Student: The target is a Streptomyces acyl carrier protein: MFDEMRSQMSQTPGTENGADRIPELWAEVLGAGSDPNLGFLENGGDSFRALTLSTRIHEETGVEIDFLDILESENVHALRDLLRSAADSS

The starting nanobody is: QLQLVESGGGLVQAGGSMRLSCAASGSFSDVIDGWHRQAPGKQRELVAAILGGIIMQDDSVKGRFTISRDNTKNTVYLQMNSLKVEDTAVYYCARRVRVGGRTQFYWGQGTQVTVSS

The two are predicted to dock like this:
Amino acid sequence: MFDEMRSQMSQTPGTENGADRIPELWAEVLGAGSDPNLGFLENGGDSFRALTLSTRIHEETGVEIDFLDILESENVHALRDLLRSAADSS
Amino acid sequence: QLQLVESGGGLVQAGGSMRLSCAASGSFSDVIDGWHRQAPGKQRELVAAILGGIIMQDDSVKGRFTISRDNTKNTVYLQMNSLKVEDTAVYYCARRVRVGGRTQFYWGQGTQVTVSS
């Protein structure tokens, strides 16, 4: 899973280390038993946790991800895509 | 340009109360105001946030801390009651602002809260 995401995005400079942090930050907020193939809400996420994760991503990467988009994330891959897209537009 | 200025910190005994204020410059819609804290040697953590009338807060401060906003003064407050030594930290005001579909994140410089036993 992460290798597939990495290979598609390996040519995106400046965000590579930040995107690699997403699985760790996701698990940090949702718990180590979270399933990366389930959505943020399906893993027991809520608005406070989404806002916490948004903050942690910003601290690590400088990129702000809307917490509502985090709430709607269908899996950890979708969140990595959000980060890469937001970083490219900055 | 947005500026955030915290005030109201200081020294307080455990069990006491304190109110922090965060004055913001500029006027925006769709803002999320929040208070974060960083204890010595720890990561900065979100304590509470407010969007419109919706309050989001950490379980560890529920019943003790209250975030509120006065839109006429563009000021966000954190009322802290039943303070514990573990609440000792630098408290930072933060604002997330949507401008043209982008979210911009602003931090204050922080105010020290010290809770003594």

Numbering each chain sequentially, where do they meet?

Tutor: The target offers a helical surface carrying F48, L51, T55, H58 and F67, beside a loop with acidic E64 and D66. The binder's CDR1, CDR2 and framework cover the helical part, while CDR3 extends to the loop. All structures and binding effects here are predicted, not measured. Each mutant is built on the best design so far, the baseline.

Student: True or false: compared with the start, D30R/R96D changes binding very little.

Tutor: False; predicted binding deteriorates. In CDR3, R96 hydrogen-bonds to target T55 and the backbone of target L51, and forms a salt bridge with target E64. D30, in CDR1, has no stable contact. The mutant cannot be placed reliably. Aspartate near the acidic loop may be repelled, but the two mutations can't be separated. The start remains the baseline.

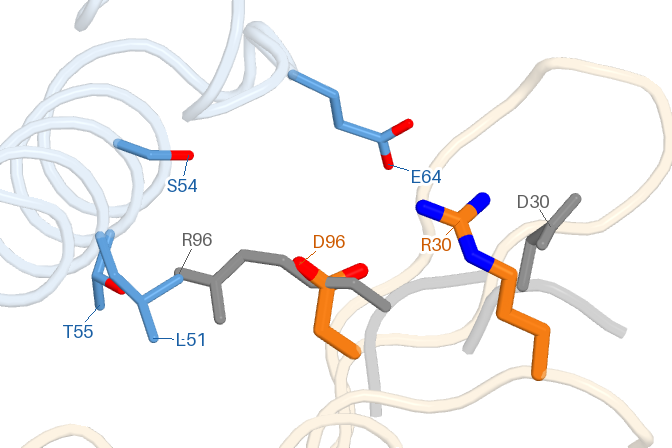
D30R/R96D near target L51, S54, T55 and E64, with old side chains gray, new ones orange and target residues blue. These views use one predicted model apiece and draw its polar contacts as dashes; the text goes by what most predictions agree on, which may be fewer bonds.

Student: Is I32V/R96T a weaker or stronger partner for the target?

Tutor: Apparently neither, as modelled, so the baseline stays. In CDR1, I32 rests against target L51 and F67, whereas valine here reaches only the leucine. T96 gives up the arginine's contacts, while binder R98 packs more closely against target D66.

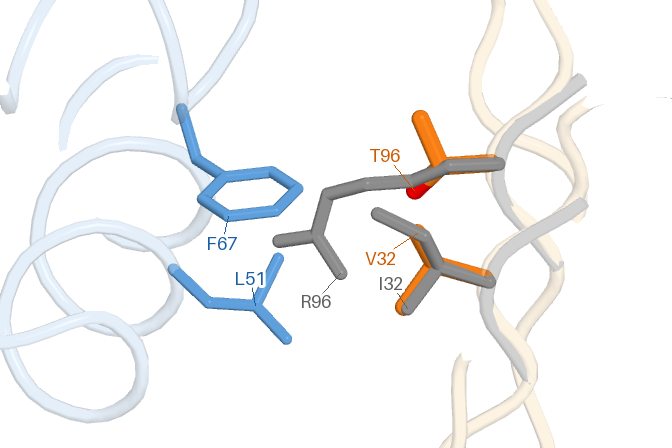
I32V/R96T near target L51 and F67, with the old binder overlaid on the new pose.

Student: How would I32V alone change the interaction?

Tutor: It would strengthen it greatly, by prediction, and it becomes the baseline. Valine, one carbon smaller, keeps both target L51 and F67. Binder R96 adds a hydrogen bond to target S54, and binder T103 meets target I65, so the smaller side chain may let CDR3 settle closer. R96T apparently cancels this benefit in the previous mutant.

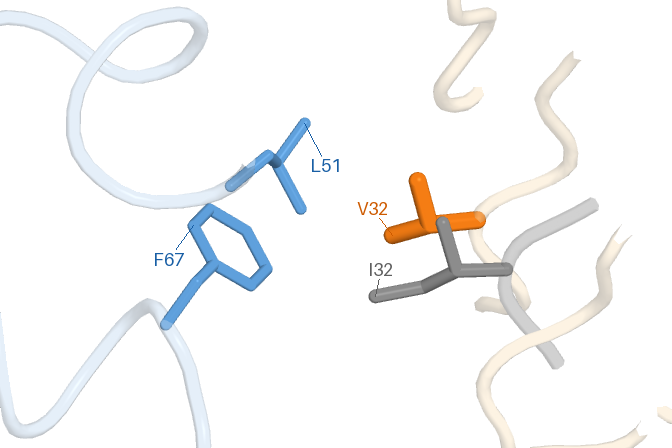
I32V beside target L51 and F67.

Student: For binding, is M56Y/R98H an upgrade or a downgrade?

Tutor: A large predicted downgrade. M56, in CDR2, lies against target S47, F48 and L51, and R98, in CDR3, forms a salt bridge with target D66. No dependable complex emerges for the mutant. A rigid ring may fit worse than flexible methionine, and mostly neutral histidine is a poor substitute for arginine's charge.

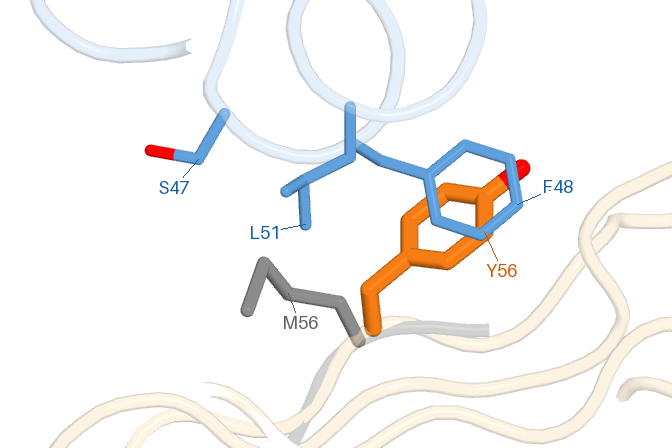
M56Y overlaid on the earlier pose, near target S47, F48 and L51.

Student: True or false: F105Y changes binding very little.

Tutor: False; computed binding deteriorates sharply. F105, in CDR3, nestles against target S54, H58 and E64, and its backbone hydrogen-bonds to that glutamate. Tyrosine adds only a hydroxyl, yet the binder's placement becomes uncertain. Perhaps the site lacks room for it, or buries it without a partner.

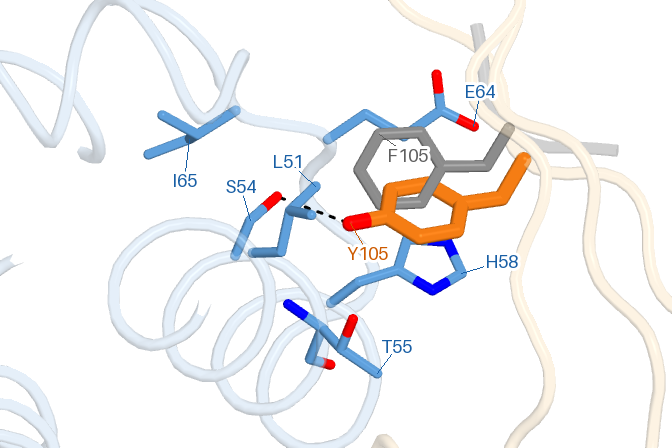
F105Y among target S54, T55, H58 and E64.

Student: Is A49G a weaker or stronger partner?

Tutor: Much weaker, the predictions suggest. This CDR2 position only grazes target L51 with either residue. Elsewhere contacts shift: binder F105 gains target T55, for instance, while binder V32 loses target F67 and binder R96 loses its bond to target S54. The local contact doesn't explain the drop; glycine's flexibility may unsettle the binding face.

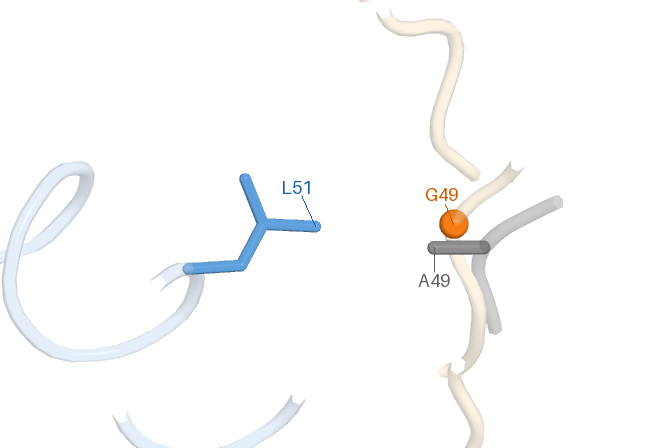
A49G beside target L51.

Student: How would R98N/R102Y change the interaction?

Tutor: It would be expected to weaken it greatly. In CDR3, short, neutral N98 loses the salt bridge to target D66, and Y102 loses a faint contact with target S89. Binder V32 also leaves target F67. The missing charge pair is the likelier cause, though neither mutation is isolated.

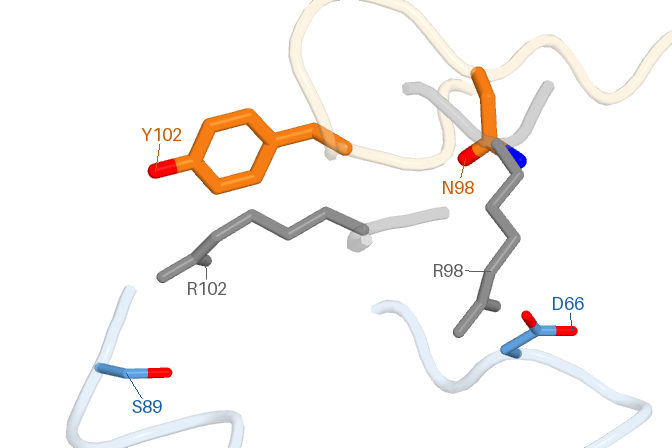
R98N/R102Y near target D66 and S89.

Student: Is D58Y/F105H an upgrade or a downgrade?

Tutor: A steep downgrade in predicted binding. In the baseline, D58 of CDR2 leans on target F48, while binder F105 sits against target S54, H58 and E64. The mutant has no trustworthy arrangement, so crowding by tyrosine and a poor fit for polar histidine are only possibilities.

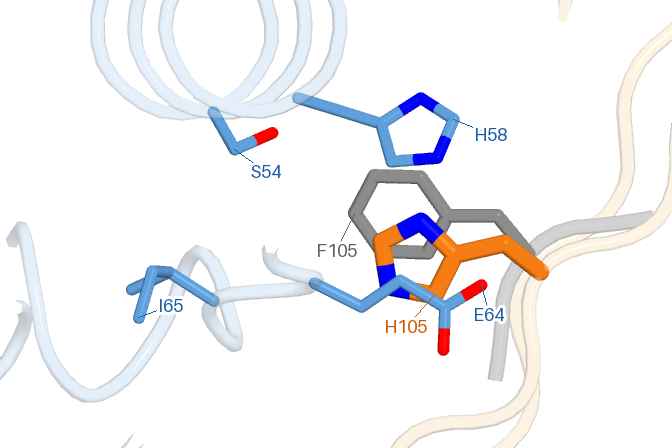
F105H overlaid on the earlier pose, near target S54, H58, E64 and I65.

Student: True or false: T103V/Q104T changes binding very little.

Tutor: False; predicted binding improves, and both CDR3 mutations join the baseline. V103 touches target E64, I65 and D66 just as threonine does, and binder position 104 still only brushes the glutamate. Binder F105 loses target S54. The contacts don't explain the gain, though replacing a hydroxyl with a methyl may suit nonpolar target I65.

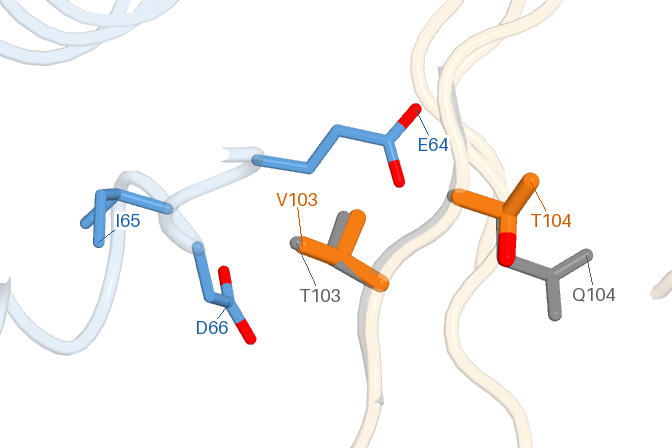
T103V/Q104T beside target E64, I65 and D66.

Student: Is D58L/F105I a weaker or stronger partner?

Tutor: Far weaker, as computed. L58 still meets target F48, and I105 keeps its packing and backbone bond with target E64, but loses target H58. Binder R96 also loses its hydrogen bonds to target L51 and S54. A branched side chain may be unable to replace a flat ring against histidine.

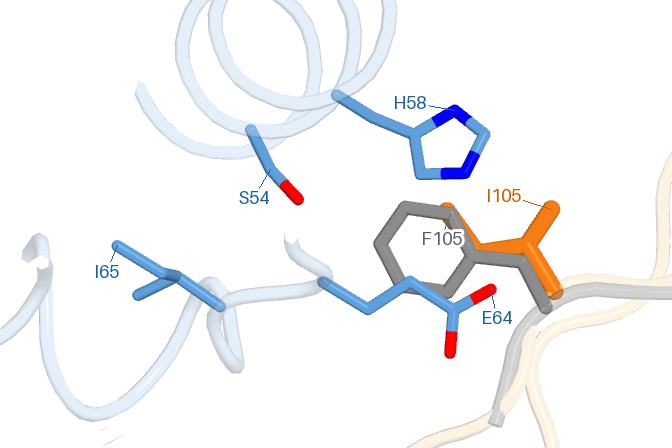
F105I among target S54, H58, E64 and I65.

Student: How would D58L/F105K change the interaction?

Tutor: It would weaken it severely, by prediction. Leucine again replaces the aspartate beside target F48, and now a flexible, charged chain replaces the ring against target H58. Lysine might seem a natural partner for target E64, but no convincing complex results. Ring packing plausibly matters more here than charge.

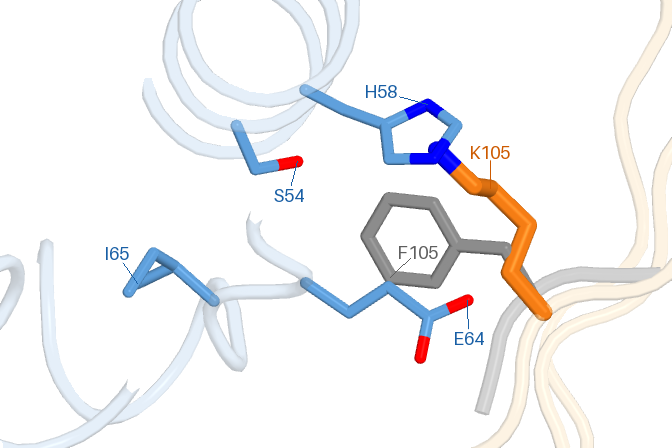
F105K overlaid on the earlier pose, near target S54, H58, E64 and I65.

Student: Is V32Y/R98Y an upgrade or a downgrade?

Tutor: A major downgrade, as modelled. Y32 keeps target L51 but loses target F67, and Y98 forfeits the salt bridge to target D66. Binder M56 also slips off target F48. Both extra bulk in CDR1 and lost charge in CDR3 could contribute.

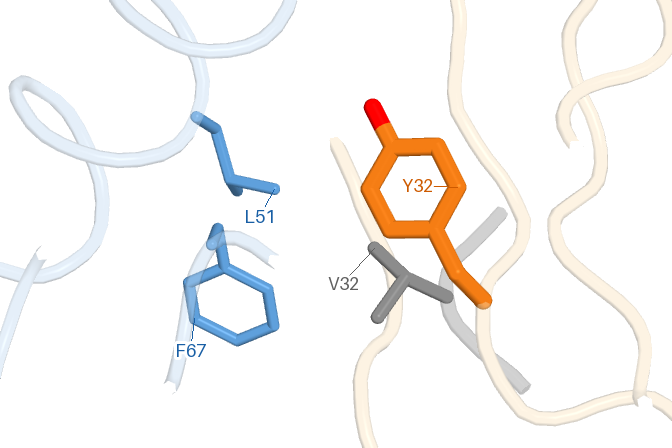
V32Y beside target L51 and F67.

Student: True or false: A49G/F105Q changes binding very little.

Tutor: False; expected binding deteriorates badly. Glycine removes the methyl near target L51, and glutamine removes the ring against target H58 and E64. The new contacts are too uncertain to describe. Since A49G is already costly alone, glutamine's share is unknown.

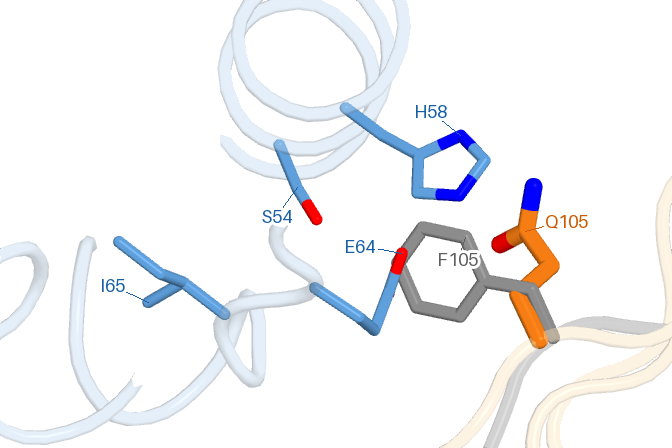
F105Q among target S54, H58, E64 and I65.

Student: Is R98Q/R102Y a weaker or stronger partner?

Tutor: Much weaker, it appears from the predictions. Q98 merely skims target D66, where arginine forms a salt bridge, and Y102 loses the light touch on target S89. Glutamine is longer than asparagine but equally neutral, which again points to charge, although R102Y accompanies both.

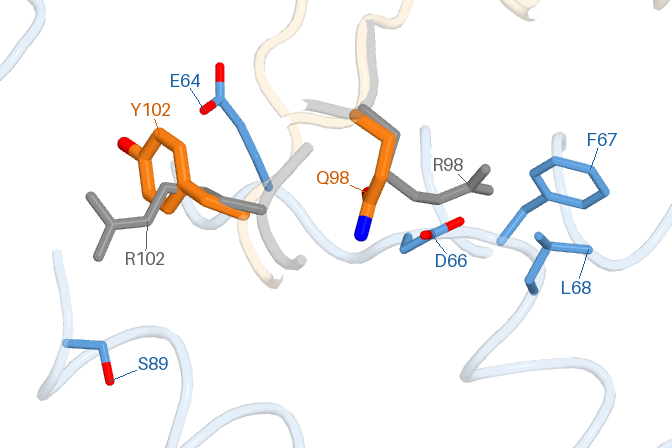
R98Q/R102Y near target D66, L68 and S89.

Student: How would F28Y/R96M change the interaction?

Tutor: It would weaken it, as computed. Position 28, in CDR1, makes no lasting contact either way. M96 reaches target F67 but cannot make arginine's hydrogen bonds to target L51, S54 and T55, and binder M56 loses target L51. The new nonpolar contact may not repay those losses.

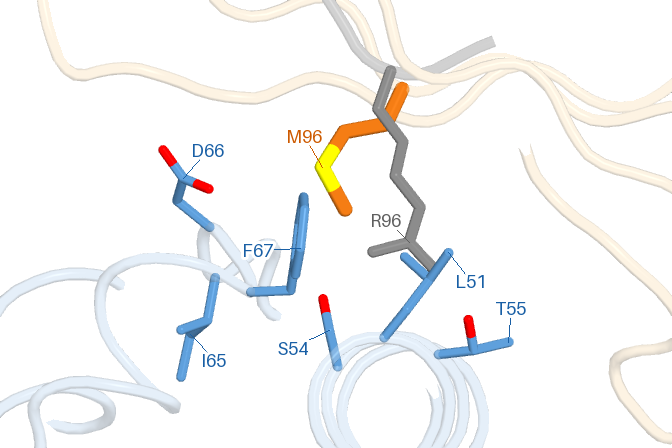
R96M among target L51, S54, T55 and F67.

Student: Is G53E/R96V an upgrade or a downgrade?

Tutor: Neither; a predicted sideways move, so the baseline holds. Position 53, in CDR2, has no stable contact before or after, and V96 loses the arginine's contacts. New packing may compensate: binder L51 on target F67, binder F105 on target S54, and framework W107 on target T55. The arginine's hydrogen bonds seem dispensable in some settings.

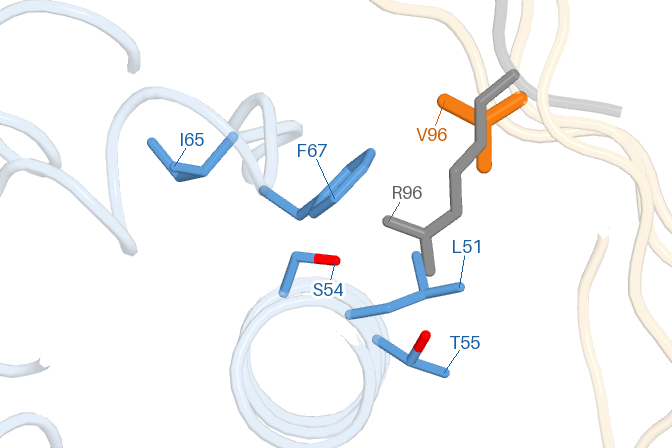
R96V among target L51, S54, T55 and F67.

Student: True or false: L51D/R96Q in the binder changes binding very little.

Tutor: False; modelled binding improves, and this becomes the baseline. Binder D51, in CDR2, only grazes target F67, as the leucine does. Q96 trades arginine's hydrogen bonds for light contacts with target L51, S54, T55 and F67. Binder W107 gains target T55, while binder V32 loses target L51. A smaller polar side chain may sit more comfortably here, but the contacts don't settle why, or which mutation helps.

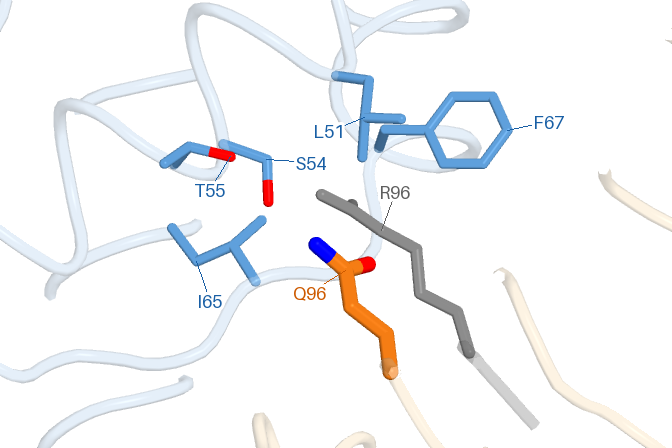
R96Q among target L51, S54, T55 and F67.

Student: Is A49V/F105H a weaker or stronger partner?

Tutor: Far weaker, by prediction. V49 now presses against target F48 and L51, and H105 adds hydrogen bonds to target S54 and E64 while keeping target H58. However, binder V103 loses target E64 and I65. Added bulk may displace CDR3, or burying polar histidine may cost more than its bonds return. New contacts need not mean a better design.

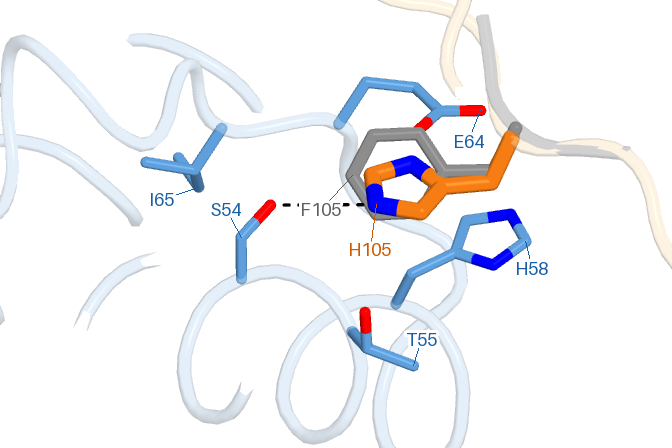
F105H near target S54, H58, E64 and I65, with the old binder overlaid on the new pose.

Student: Which design is best overall?

Tutor: The one carrying I32V/L51D/R96Q/T103V/Q104T. It has a confidently modelled interface and is predicted to bind far better than the start: QLQLVESGGGLVQAGGSMRLSCAASGSFSDVVDGWHRQAPGKQRELVAAIDGGIIMQDDSVKGRFTISRDNTKNTVYLQMNSLKVEDTAVYYCARQVRVGGRVTFYWGQGTQVTVSS

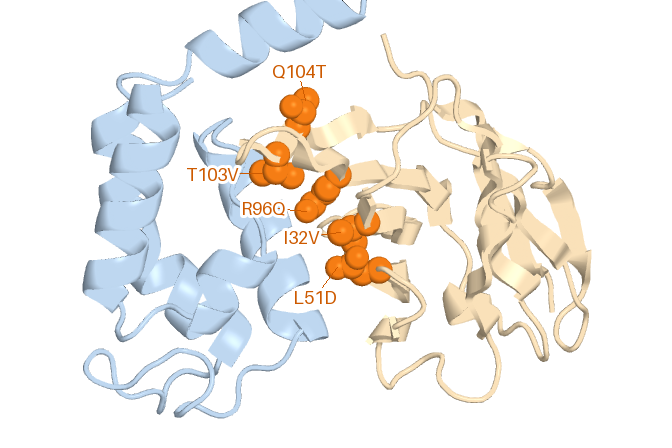
The final complex, with the target pale blue, the binder pale orange and side chains that differ from the start as orange spheres.

Student: So what does this target want from a binder?

Tutor: The predictions favor nonpolar cover of modest size over target F48, L51 and F67, supplied by binder V32, L46 and M56, with D58 alongside. Valine beats isoleucine at 32, and alanine beats glycine at 49 despite making little contact. Framework H36 and W107 rest on target T55, and framework Q43 on target R56.

Along the acidic loop, they favor binder F105 against target H58 and E64, a small branched residue such as V103 beside target I65, and positive R98 paired with target D66. The case for phenylalanine includes a single mutation, while those for M56, R98 and V103 rest on paired ones. Binder position 96 is more negotiable, with glutamine favored in company with binder D51.

They argue against replacing F105, even with tyrosine, and against glycine at 49. Less directly, they disfavor removing the charge at 98, putting an acid at 96, or placing bulky rings at 32 and 56.